Interviewer: The surface this nanobody covers is a mostly helical face of the flagellar protein FliT from Gammaproteobacteria, where leucines lie among charged and polar side chains.

The target sequence is: MDRLRRNQFNKIICLSKEMLDRAGELEWEKVALLEVSRKQLVMRCFSRPTTEHDSEEVAGMIKEILDLNQQVSELGKQSQEQLGTEIHAHNRGRAATSAYLSHTR

The starting binder is: EVQLQESGGGLVQAGGSLRLSCAASGSTFSIASTGWYRQAPGKQREVVAVIYRAGLTRYVDSVKGRFTISRDNAKNTVYLQMNSLKPEDTAVYYCNVRLRGDPPLEEWGKGTLVTVSS

The two are predicted to dock like this:
């Protein structure tokens, strides 16, 4: 994997970890802002095809991103169940995060 | 900097219980989450349970209903109550904290051995 693409993957993972921390603190507005930044980077990173030479390393990094995405989504579900009622910021962040995680890597 | 001290590991028969403790000291205000991970011989380290600052929790499926993570904020201590232990739970259990930051950082304890005999 070339250095640029590795750096893009590392930034995506870093943003995903920060999203997880913010979700664990119920800061869903910040999660939504981080999601916007991450989405731009994901689109750039996946704008080029993965070569067979890089496929195993890329698959490992995608798995880590997907695991982090699932953790954020599960916190969103748990948060919504615990509160019983909604606040605008919480619902906006959760809805945006869930839609993003369901359709992107 | 955060320093972690695990305790509570040991030998227990299948079906038994243990309670692990992880005491955190230092700059604990930066902690976003505290978790328990385990590593069995020949396997990769895996997450067991995590508790987040707001009190949300996560568990690996194999321990749901048997293990409970909890926190005592006055003592800066996180607990893992392990009930209905199975031989498959035998592993070194590590305490981990995730620290807020850019980049986010992690700190690890030294680990405590849990052995479940059949």
């Amino acid at each position: 994997m070339d250095r640029l693409r590795r750096n893009q993957f590392n930034k995506i993972i870093c943003l995903s970890k920060e999203m997880l921390d913010r979700a664990g603190e119920l800061e869903w507005e910040k999660v939504a802002l981080l999601e916007v930044s991450r989405k731009q980077l994901v689109m750039r990173c996946f704008s080029r095809p993965t070569t067979e030479h890089d496929s195993e390393e890329v698959a490992g990094m995608i798995k880590e991103i997907l695991d982090l995405n699932q953790q954020v989504s599960e916190l969103g579900k748990q948060s919504q169940e615990q509160l019983g009622t909604e606040i605008h910021a919480h619902n906006r962040g959760r809805a945006a995060t869930s839609a993003y995680l369901s359709h992107t890597r | 900097e955060v320093q972690l001290q695990e305790s509570g590991g040991g030998l227990v028969q299948a079906g038994g219980s243990l309670r692990l403790s992880c005491a955190a000291s230092g700059s604990t205000f930066s902690i976003a989450s505290t978790g328990w991970y385990r590593q069995a011989p020949g396997k990769q380290r895996e997450v067991v349970a995590v508790i987040y600052r707001a009190g949300l929790t996560r568990y690996v499926d194999s321990v749901k209903g048997r293990f409970t993570i909890s926190r005592d904020n006055a003592k800066n201590t996180v607990y893992l109550q392990m009930n209905s232990l199975k031989p498959e739970d035998t592993a070194v259990y590590y305490c981990n904290v995730r620290l807020r930051g850019d980049p986010p950082l992690e700190e690890w304890g030294k680990g405590t051995l849990v052995t479940v005999s059949s």

How do they meet?

Designer: All structures and binding outcomes here are computed predictions, not measurements. Numbering is sequential along each chain, with no antibody scheme. In the binder's CDR2 loop, Tyr52 and Leu56 cover target leucines, and Arg53 pairs with target Glu25. From CDR3, Arg98 and Arg100 form salt bridges to target Asp21 and Glu25, respectively.

Interviewer: The first candidate binder has glutamine in place of Ala54, histidine in place of Leu56 and tyrosine in place of Pro104. What happens?

Designer: Predicted affinity decreases sharply, and no reliable pose emerges. In the parent sequence, the best design so far, Ala54 makes a backbone hydrogen bond with target Gly24, and Leu56 rests against target Leu26, Leu75 and Gln78. Larger or more polar replacements may fit poorly there.

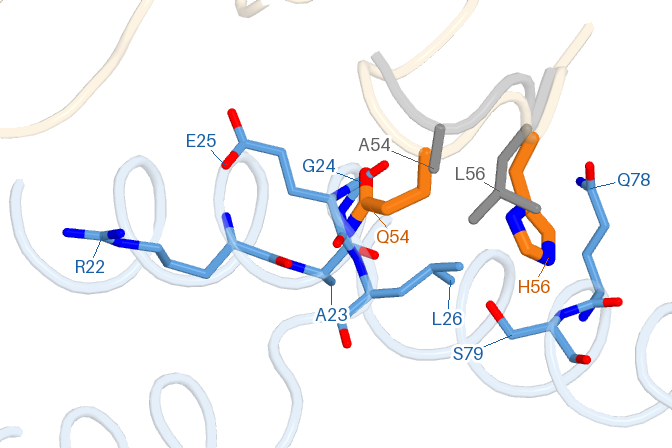
Histidine in place of Leu56 and glutamine in place of Ala54, overlaid on the parent's pose, with old side chains gray, new ones orange and target residues, including Gly24 and Leu26, blue. Dashes in these pictures mark polar contacts in a single prediction; the text goes by what most predictions agree on, which may be fewer bonds.

Interviewer: And leucine in place of Tyr52, tyrosine in place of Arg53 and phenylalanine in place of Leu56?

Designer: The calculation strongly disfavors them and cannot place the binder confidently. Losing Tyr52's ring against target Leu20, Gly24 and Leu75 could matter, as could losing Arg53's charge.

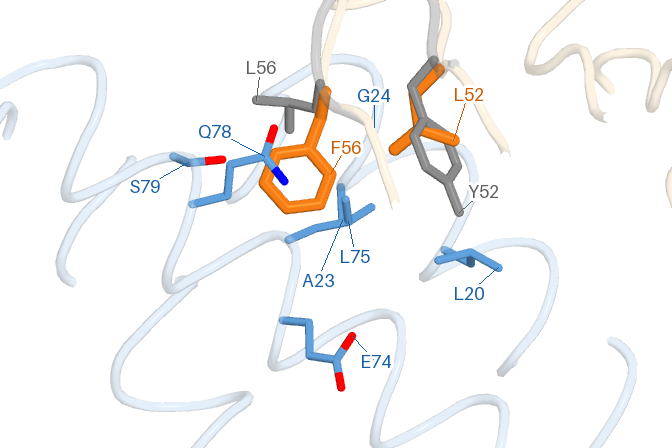
Phenylalanine in place of Leu56 and leucine in place of Tyr52, overlaid on the parent's pose by target Leu20 and Leu75.

Interviewer: What about phenylalanine in place of Leu56, tyrosine in place of Arg98 and valine in place of Asp102?

Designer: Predicted affinity decreases steeply, with no dependable pose. Asp102 only grazes target Cys14, so I suspect the added bulk at 56 or the loss of Arg98's salt bridge.

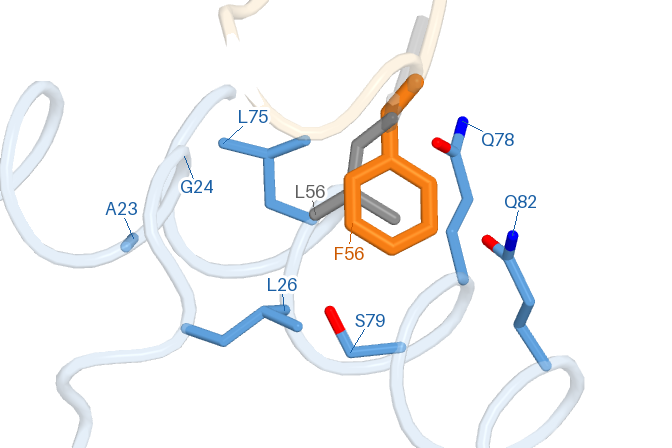
Phenylalanine in place of Leu56, near target Leu26, Leu75 and Gln78.

Interviewer: Suppose it has leucine in place of Tyr52, glutamine in place of Arg53 and phenylalanine in place of Leu56?

Designer: That is heavily disfavored too, and the modelled pose is uncertain. Neither glutamine nor tyrosine at 53 can form a salt bridge with target Glu25, though the shared edits at 52 and 56 may be responsible.

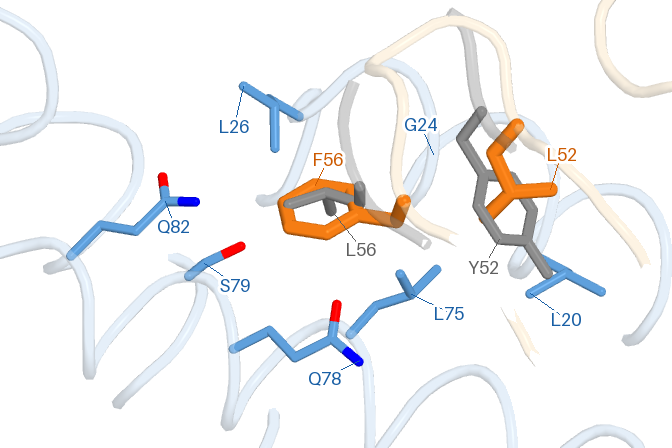
Phenylalanine in place of Leu56 and leucine in place of Tyr52, near target Leu20, Leu26 and Leu75.

Interviewer: How about histidine in place of Thr57, aspartate in place of Arg98 and methionine in place of Asp102?

Designer: Predicted affinity decreases. Asp98 puts a negative charge beside target Asp21, probably turning attraction into repulsion, and binder Tyr52 leaves target Leu20. His57 keeps the backbone hydrogen bond to target Gln78, while Met102 finds no lasting partner.

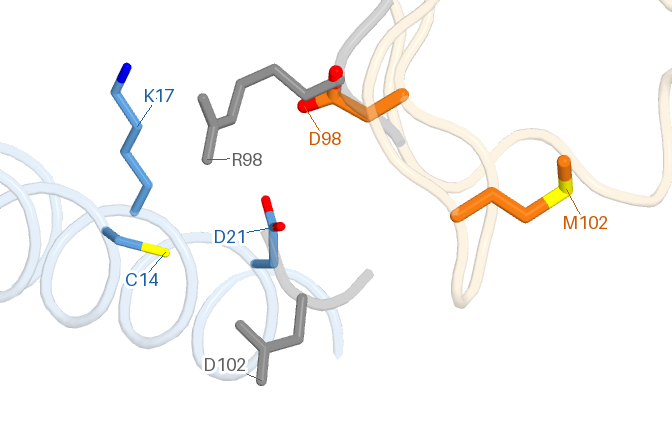
Aspartate in place of Arg98 and methionine in place of Asp102, with target Cys14, Lys17 and Asp21.

Interviewer: And glycine in place of Tyr52, phenylalanine in place of Arg98 and glutamate in place of Asp102?

Designer: The calculation disfavors this by a wide margin and yields no trustworthy pose. The side chain covering target Leu20 and Leu75 disappears along with the charge facing target Asp21, and either loss could be costly.

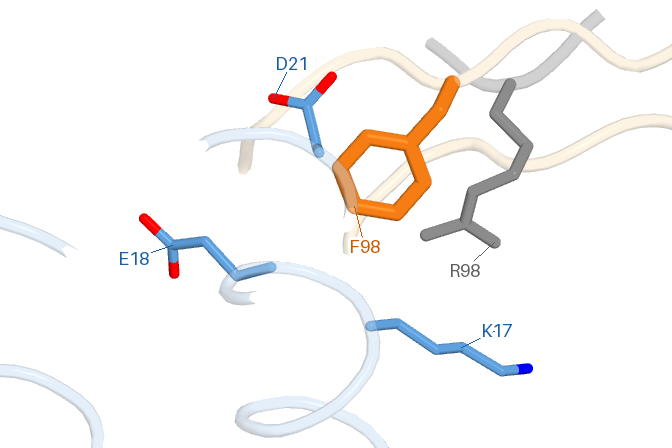
Phenylalanine in place of Arg98, near target Lys17, Glu18 and Asp21.

Interviewer: What comes of tyrosine in place of Arg58, serine in place of Arg100 and alanine in place of Pro103?

Designer: Predicted affinity increases greatly, and this becomes the parent sequence. Where Arg58 meets only target Gln71, Tyr58 lies across Gln70, Gln71 and Glu74, suggesting that a flat ring suits this helix. The pose shifts, bringing framework Val47 onto target Gln71 and letting framework Gln44 hydrogen-bond to target Gly60's backbone. Ser100 and Ala103 make no stable contact, so the gain comes despite losing Arg100's salt bridge.

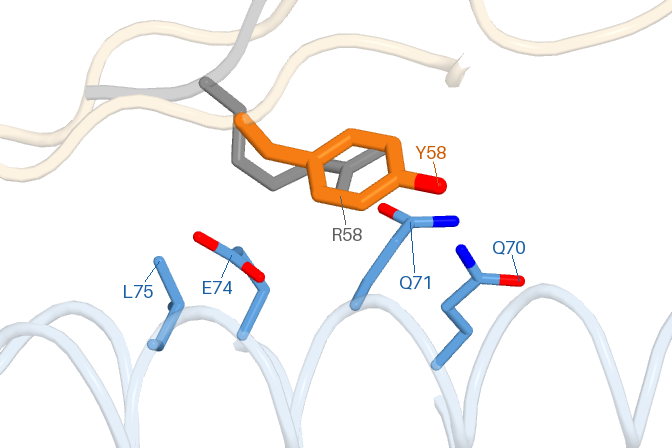
Tyrosine in place of Arg58, beside target Gln70, Gln71 and Glu74.

Interviewer: What about arginine in place of Tyr58, arginine in place of Ser100 and alanine in place of Pro104?

Designer: There is a large decrease in predicted affinity. Arg58 hydrogen-bonds to target Gln71 but covers less of the helix, and the framework contacts from Gln44 and Val47 vanish. Arg100 merely brushes target Glu25.

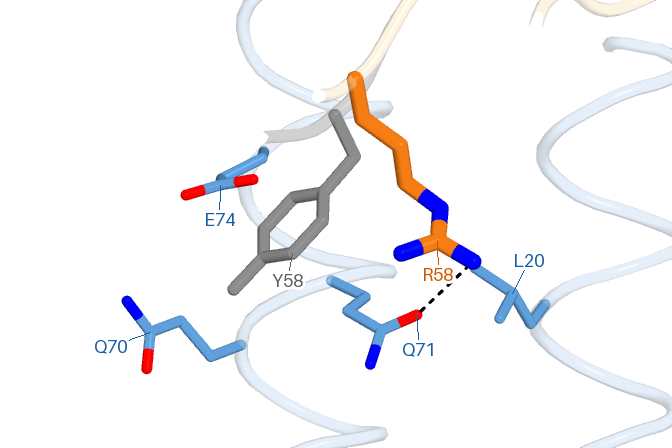
Arginine in place of Tyr58, beside target Gln70, Gln71 and Glu74.

Interviewer: And arginine in place of Ser100, proline in place of Ala103 and alanine in place of Pro104?

Designer: Predicted affinity is essentially unchanged, so the parent sequence stays. Arg100 regains its salt bridge to target Glu25 and Pro103 meets target Cys14, Lys17 and Glu18, while binder Val47 loses its contact. The previous candidate shares the edits at 100 and 104, which points to losing Tyr58 as its problem, although position 103 also differs.

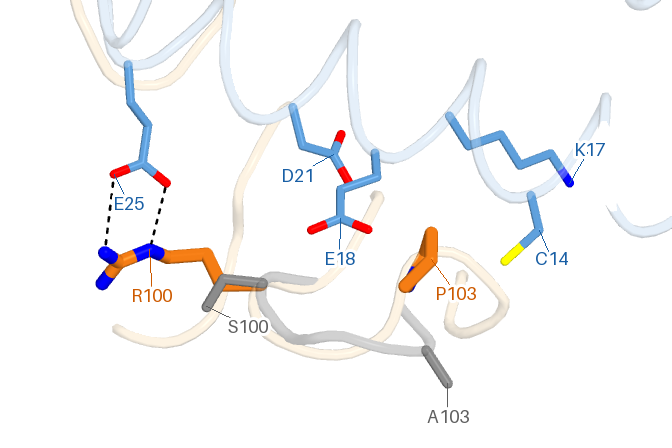
Proline in place of Ala103 and arginine in place of Ser100 near target Lys17 and Glu25, with the old binder overlaid on the new pose.

Interviewer: How does it fare with arginine in place of Ala54, proline in place of Ala103 and glycine in place of Pro104?

Designer: The calculation favors it, and these edits are carried forward into the parent sequence. Arg54 reaches target Glu25 as well as Leu26, and binder Glu106 gains a salt bridge to target Lys17. Pro103 and Gly104 hardly engage the target. Arginine may suit its acidic neighbor, or glycine may let CDR3 settle differently.

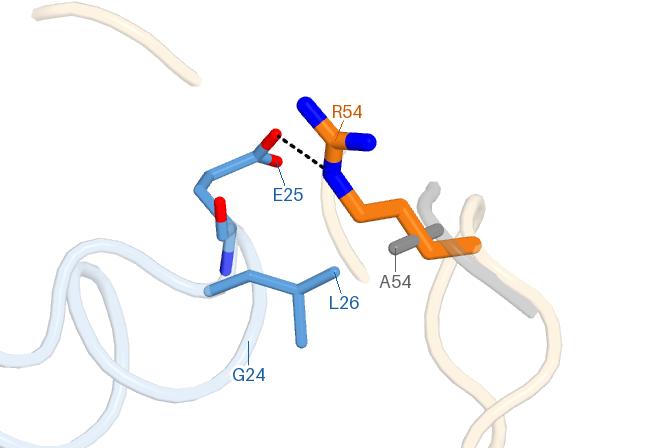
Arginine in place of Ala54, beside target Gly24, Glu25 and Leu26.

Interviewer: What of serine in place of Tyr52, glutamate in place of Arg54 and isoleucine in place of Leu56?

Designer: Predicted affinity decreases greatly, leaving no credible pose. Serine is probably too small to cover the target leucines, and glutamate may repel target Glu25.

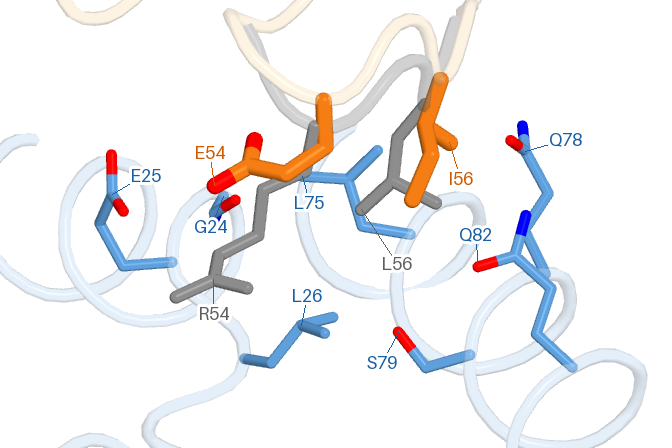
Isoleucine in place of Leu56 and glutamate in place of Arg54, overlaid on the parent's pose by target Glu25 and Leu75.

Interviewer: And lysine in place of Arg54, valine in place of Leu56 and tyrosine in place of Arg98?

Designer: This candidate is disfavored by the calculation. The shorter Val56 keeps target Leu75 but misses Gln78, and Tyr98 touches target Asp21 without a salt bridge. The Gln44 and Val47 framework contacts also go. New interactions, including Lys54's hydrogen bond to target Glu25's backbone, apparently cannot compensate.

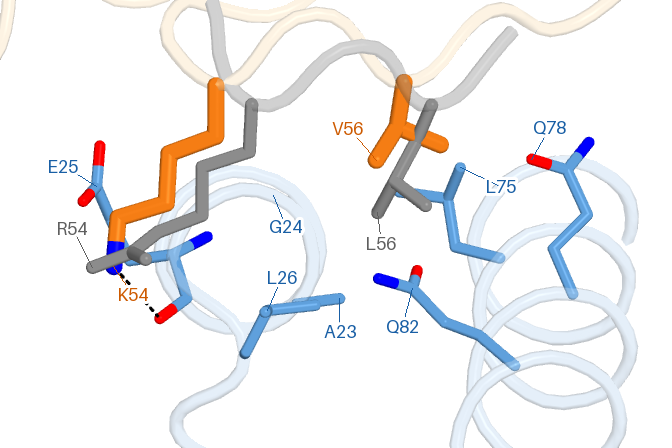
Valine in place of Leu56 and lysine in place of Arg54, near target Glu25, Leu75 and Gln78.

Interviewer: What about histidine in place of Tyr58, histidine in place of Arg98 and arginine in place of Pro103?

Designer: A steep decrease in predicted affinity follows. His58 hydrogen-bonds to target Glu74 but lacks tyrosine's broad packing, and His98 offers target Asp21 only a hydrogen bond. Arg103 scarcely reaches target Glu18, and binder Glu106 loses its salt bridge.

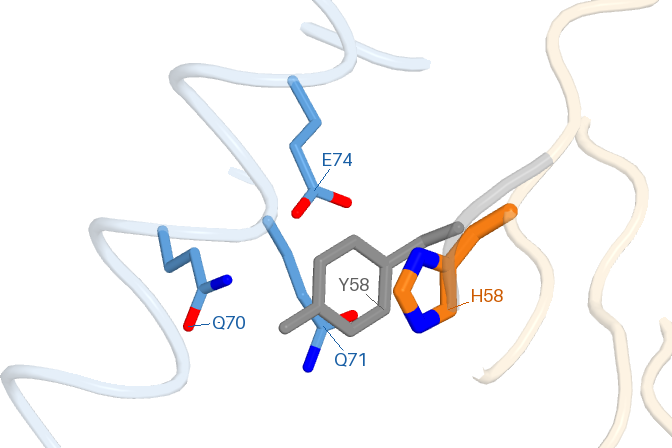
Histidine in place of Tyr58, beside target Gln70, Gln71 and Glu74.

Interviewer: Suppose it carries aspartate in place of Leu56, phenylalanine in place of Thr57 and isoleucine in place of Tyr58?

Designer: The calculation strongly disfavors that. Asp56 all but loses target Leu75 and Gln78, plausibly because a carboxylate suits a greasy surface poorly. Phe57 retains the backbone hydrogen bond, while Ile58 trades target Gln70 for Leu75.

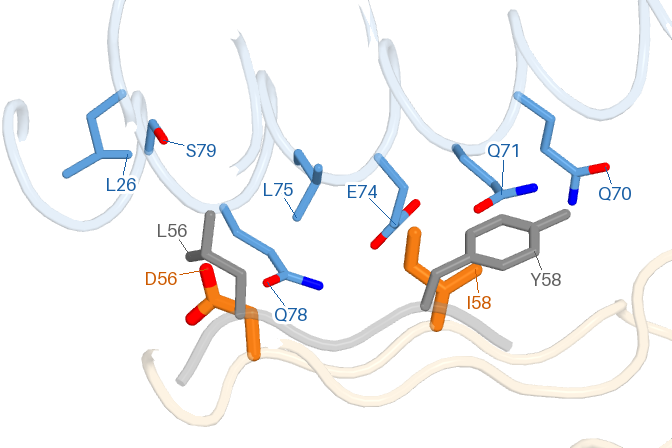
Aspartate in place of Leu56 and isoleucine in place of Tyr58, near target Gln71, Leu75 and Gln78.

Interviewer: And leucine in place of Tyr52, valine in place of Leu56 and histidine in place of Tyr58?

Designer: Predicted affinity decreases sharply, and the pose is unresolved. Each edit shrinks a side chain lying on the target helix around Gln71 and Leu75, which may leave too little packing.

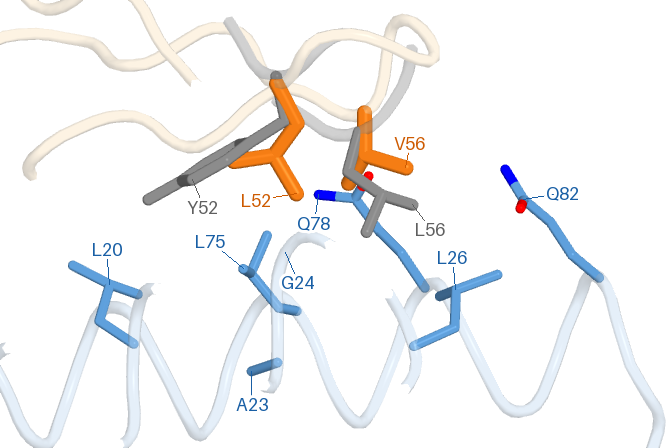
Leucine in place of Tyr52 and valine in place of Leu56, overlaid on the parent's pose by target Leu20 and Leu75.

Interviewer: How about tyrosine in place of Arg53, phenylalanine in place of Tyr58 and arginine in place of Gly104?

Designer: They are heavily disfavored by the calculation. Phe58 keeps tyrosine's packing partners and Arg104 meets target Cys14, but Tyr53 gives up the salt bridge to target Glu25, and the framework contacts disappear. Those losses may explain it, though a role for Tyr58's hydroxyl remains possible.

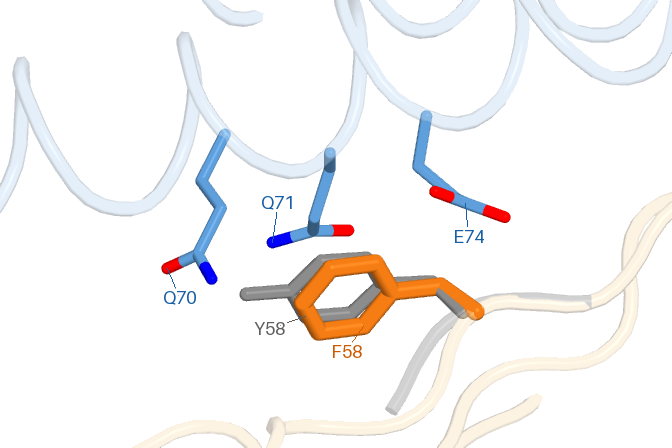
Phenylalanine in place of Tyr58, beside target Gln70, Gln71 and Glu74.

Interviewer: What happens with glutamine in place of Arg54, threonine in place of Arg98 and aspartate in place of Gly104?

Designer: Computed affinity decreases greatly, without a convincing pose. Removing positive charges and adding a negative one probably works against the target's acidic Asp21 and Glu25.

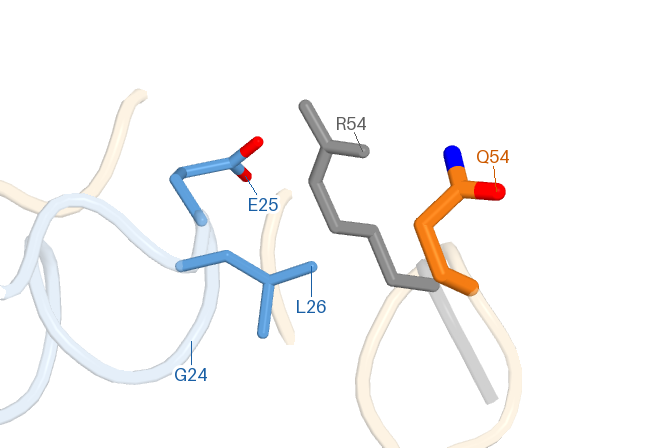
Glutamine in place of Arg54, overlaid on the parent's pose by target Glu25 and Leu26.

Interviewer: And proline in place of Val50, phenylalanine in place of Arg54 and serine in place of Gly104?

Designer: The calculation strongly disfavors this candidate, and there is no reliable pose to explain why. Val50 only skims target Gln71, but proline might distort the strand leading toward binder Tyr52.

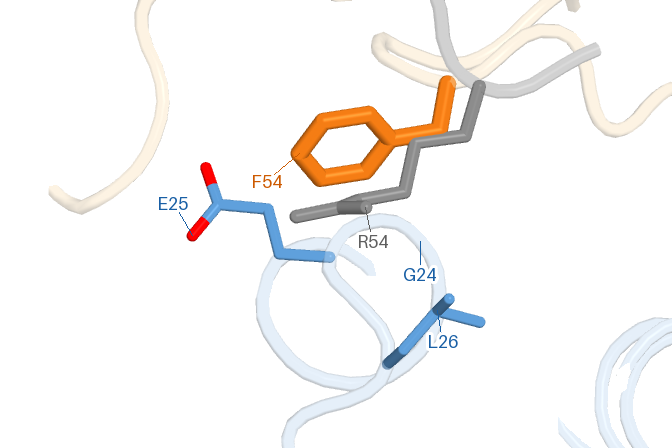
Phenylalanine in place of Arg54, near target Gly24, Glu25 and Leu26.

Interviewer: What about isoleucine in place of Leu56, valine in place of Thr57 and serine in place of Arg98?

Designer: Predicted affinity decreases steeply, and the binder sits differently. Ile56 lands on target Lys17, Leu20 and Asp21 instead of Leu75 and Gln78, and Val57's backbone bonds to target Lys17. Ser98 has no lasting contact, so an anchor may be missing.

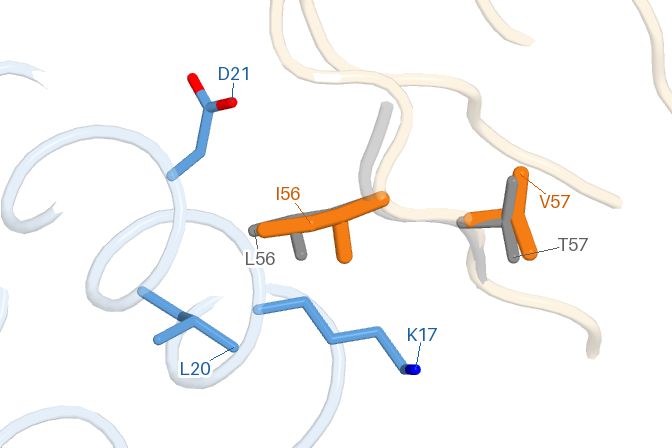
Isoleucine in place of Leu56 and valine in place of Thr57 near target Lys17, Leu20 and Asp21, with the old binder overlaid on the new pose.

Interviewer: Which design comes out best overall?

Designer: It has arginine in place of Ala54, tyrosine in place of Arg58, serine in place of Arg100 and glycine in place of Pro104. Its predicted affinity is far above the starting binder's, and its interface is modelled with confidence.

Its sequence is: EVQLQESGGGLVQAGGSLRLSCAASGSTFSIASTGWYRQAPGKQREVVAVIYRRGLTYYVDSVKGRFTISRDNAKNTVYLQMNSLKPEDTAVYYCNVRLSGDPGLEEWGKGTLVTVSS

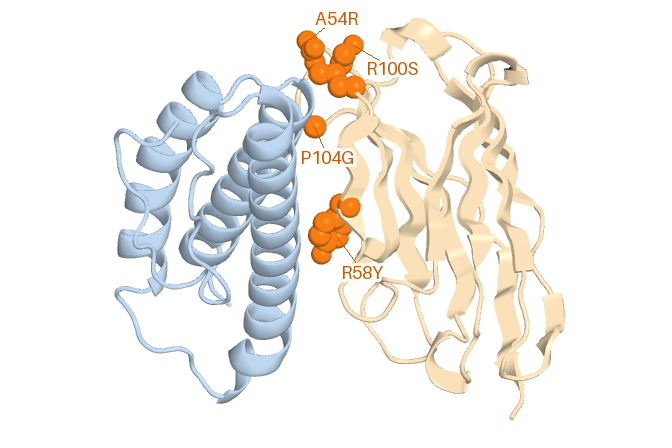
The whole final complex, with the target pale blue, the binder pale orange and side chains that differ from the start as orange spheres.

Interviewer: So what does this target want from a binder?

Designer: Because the edits come in groups, individual roles are inferences. The predictions favor a CDR2 that packs broadly: Tyr52's ring over target Leu20, Gly24 and Leu75, Leu56 against target Leu75 and Gln78, and Tyr58 along target Gln70, Gln71 and Glu74. Position 57 contributes through its backbone, and framework Gln44 and Val47 extend the interface.

Around that core, they favor complementary charges, with Arg53 and Arg54 near target Glu25, Arg98 at target Asp21 and Glu106 at target Lys17. Extra contacts from binder positions 100 and 103 bring no evident gain. They disfavor combinations that shrink Tyr52 or Tyr58, replace Leu56 even with a similar side chain, remove the charge at 53 or 98, or set acidic residues opposite the target's Asp21 and Glu25.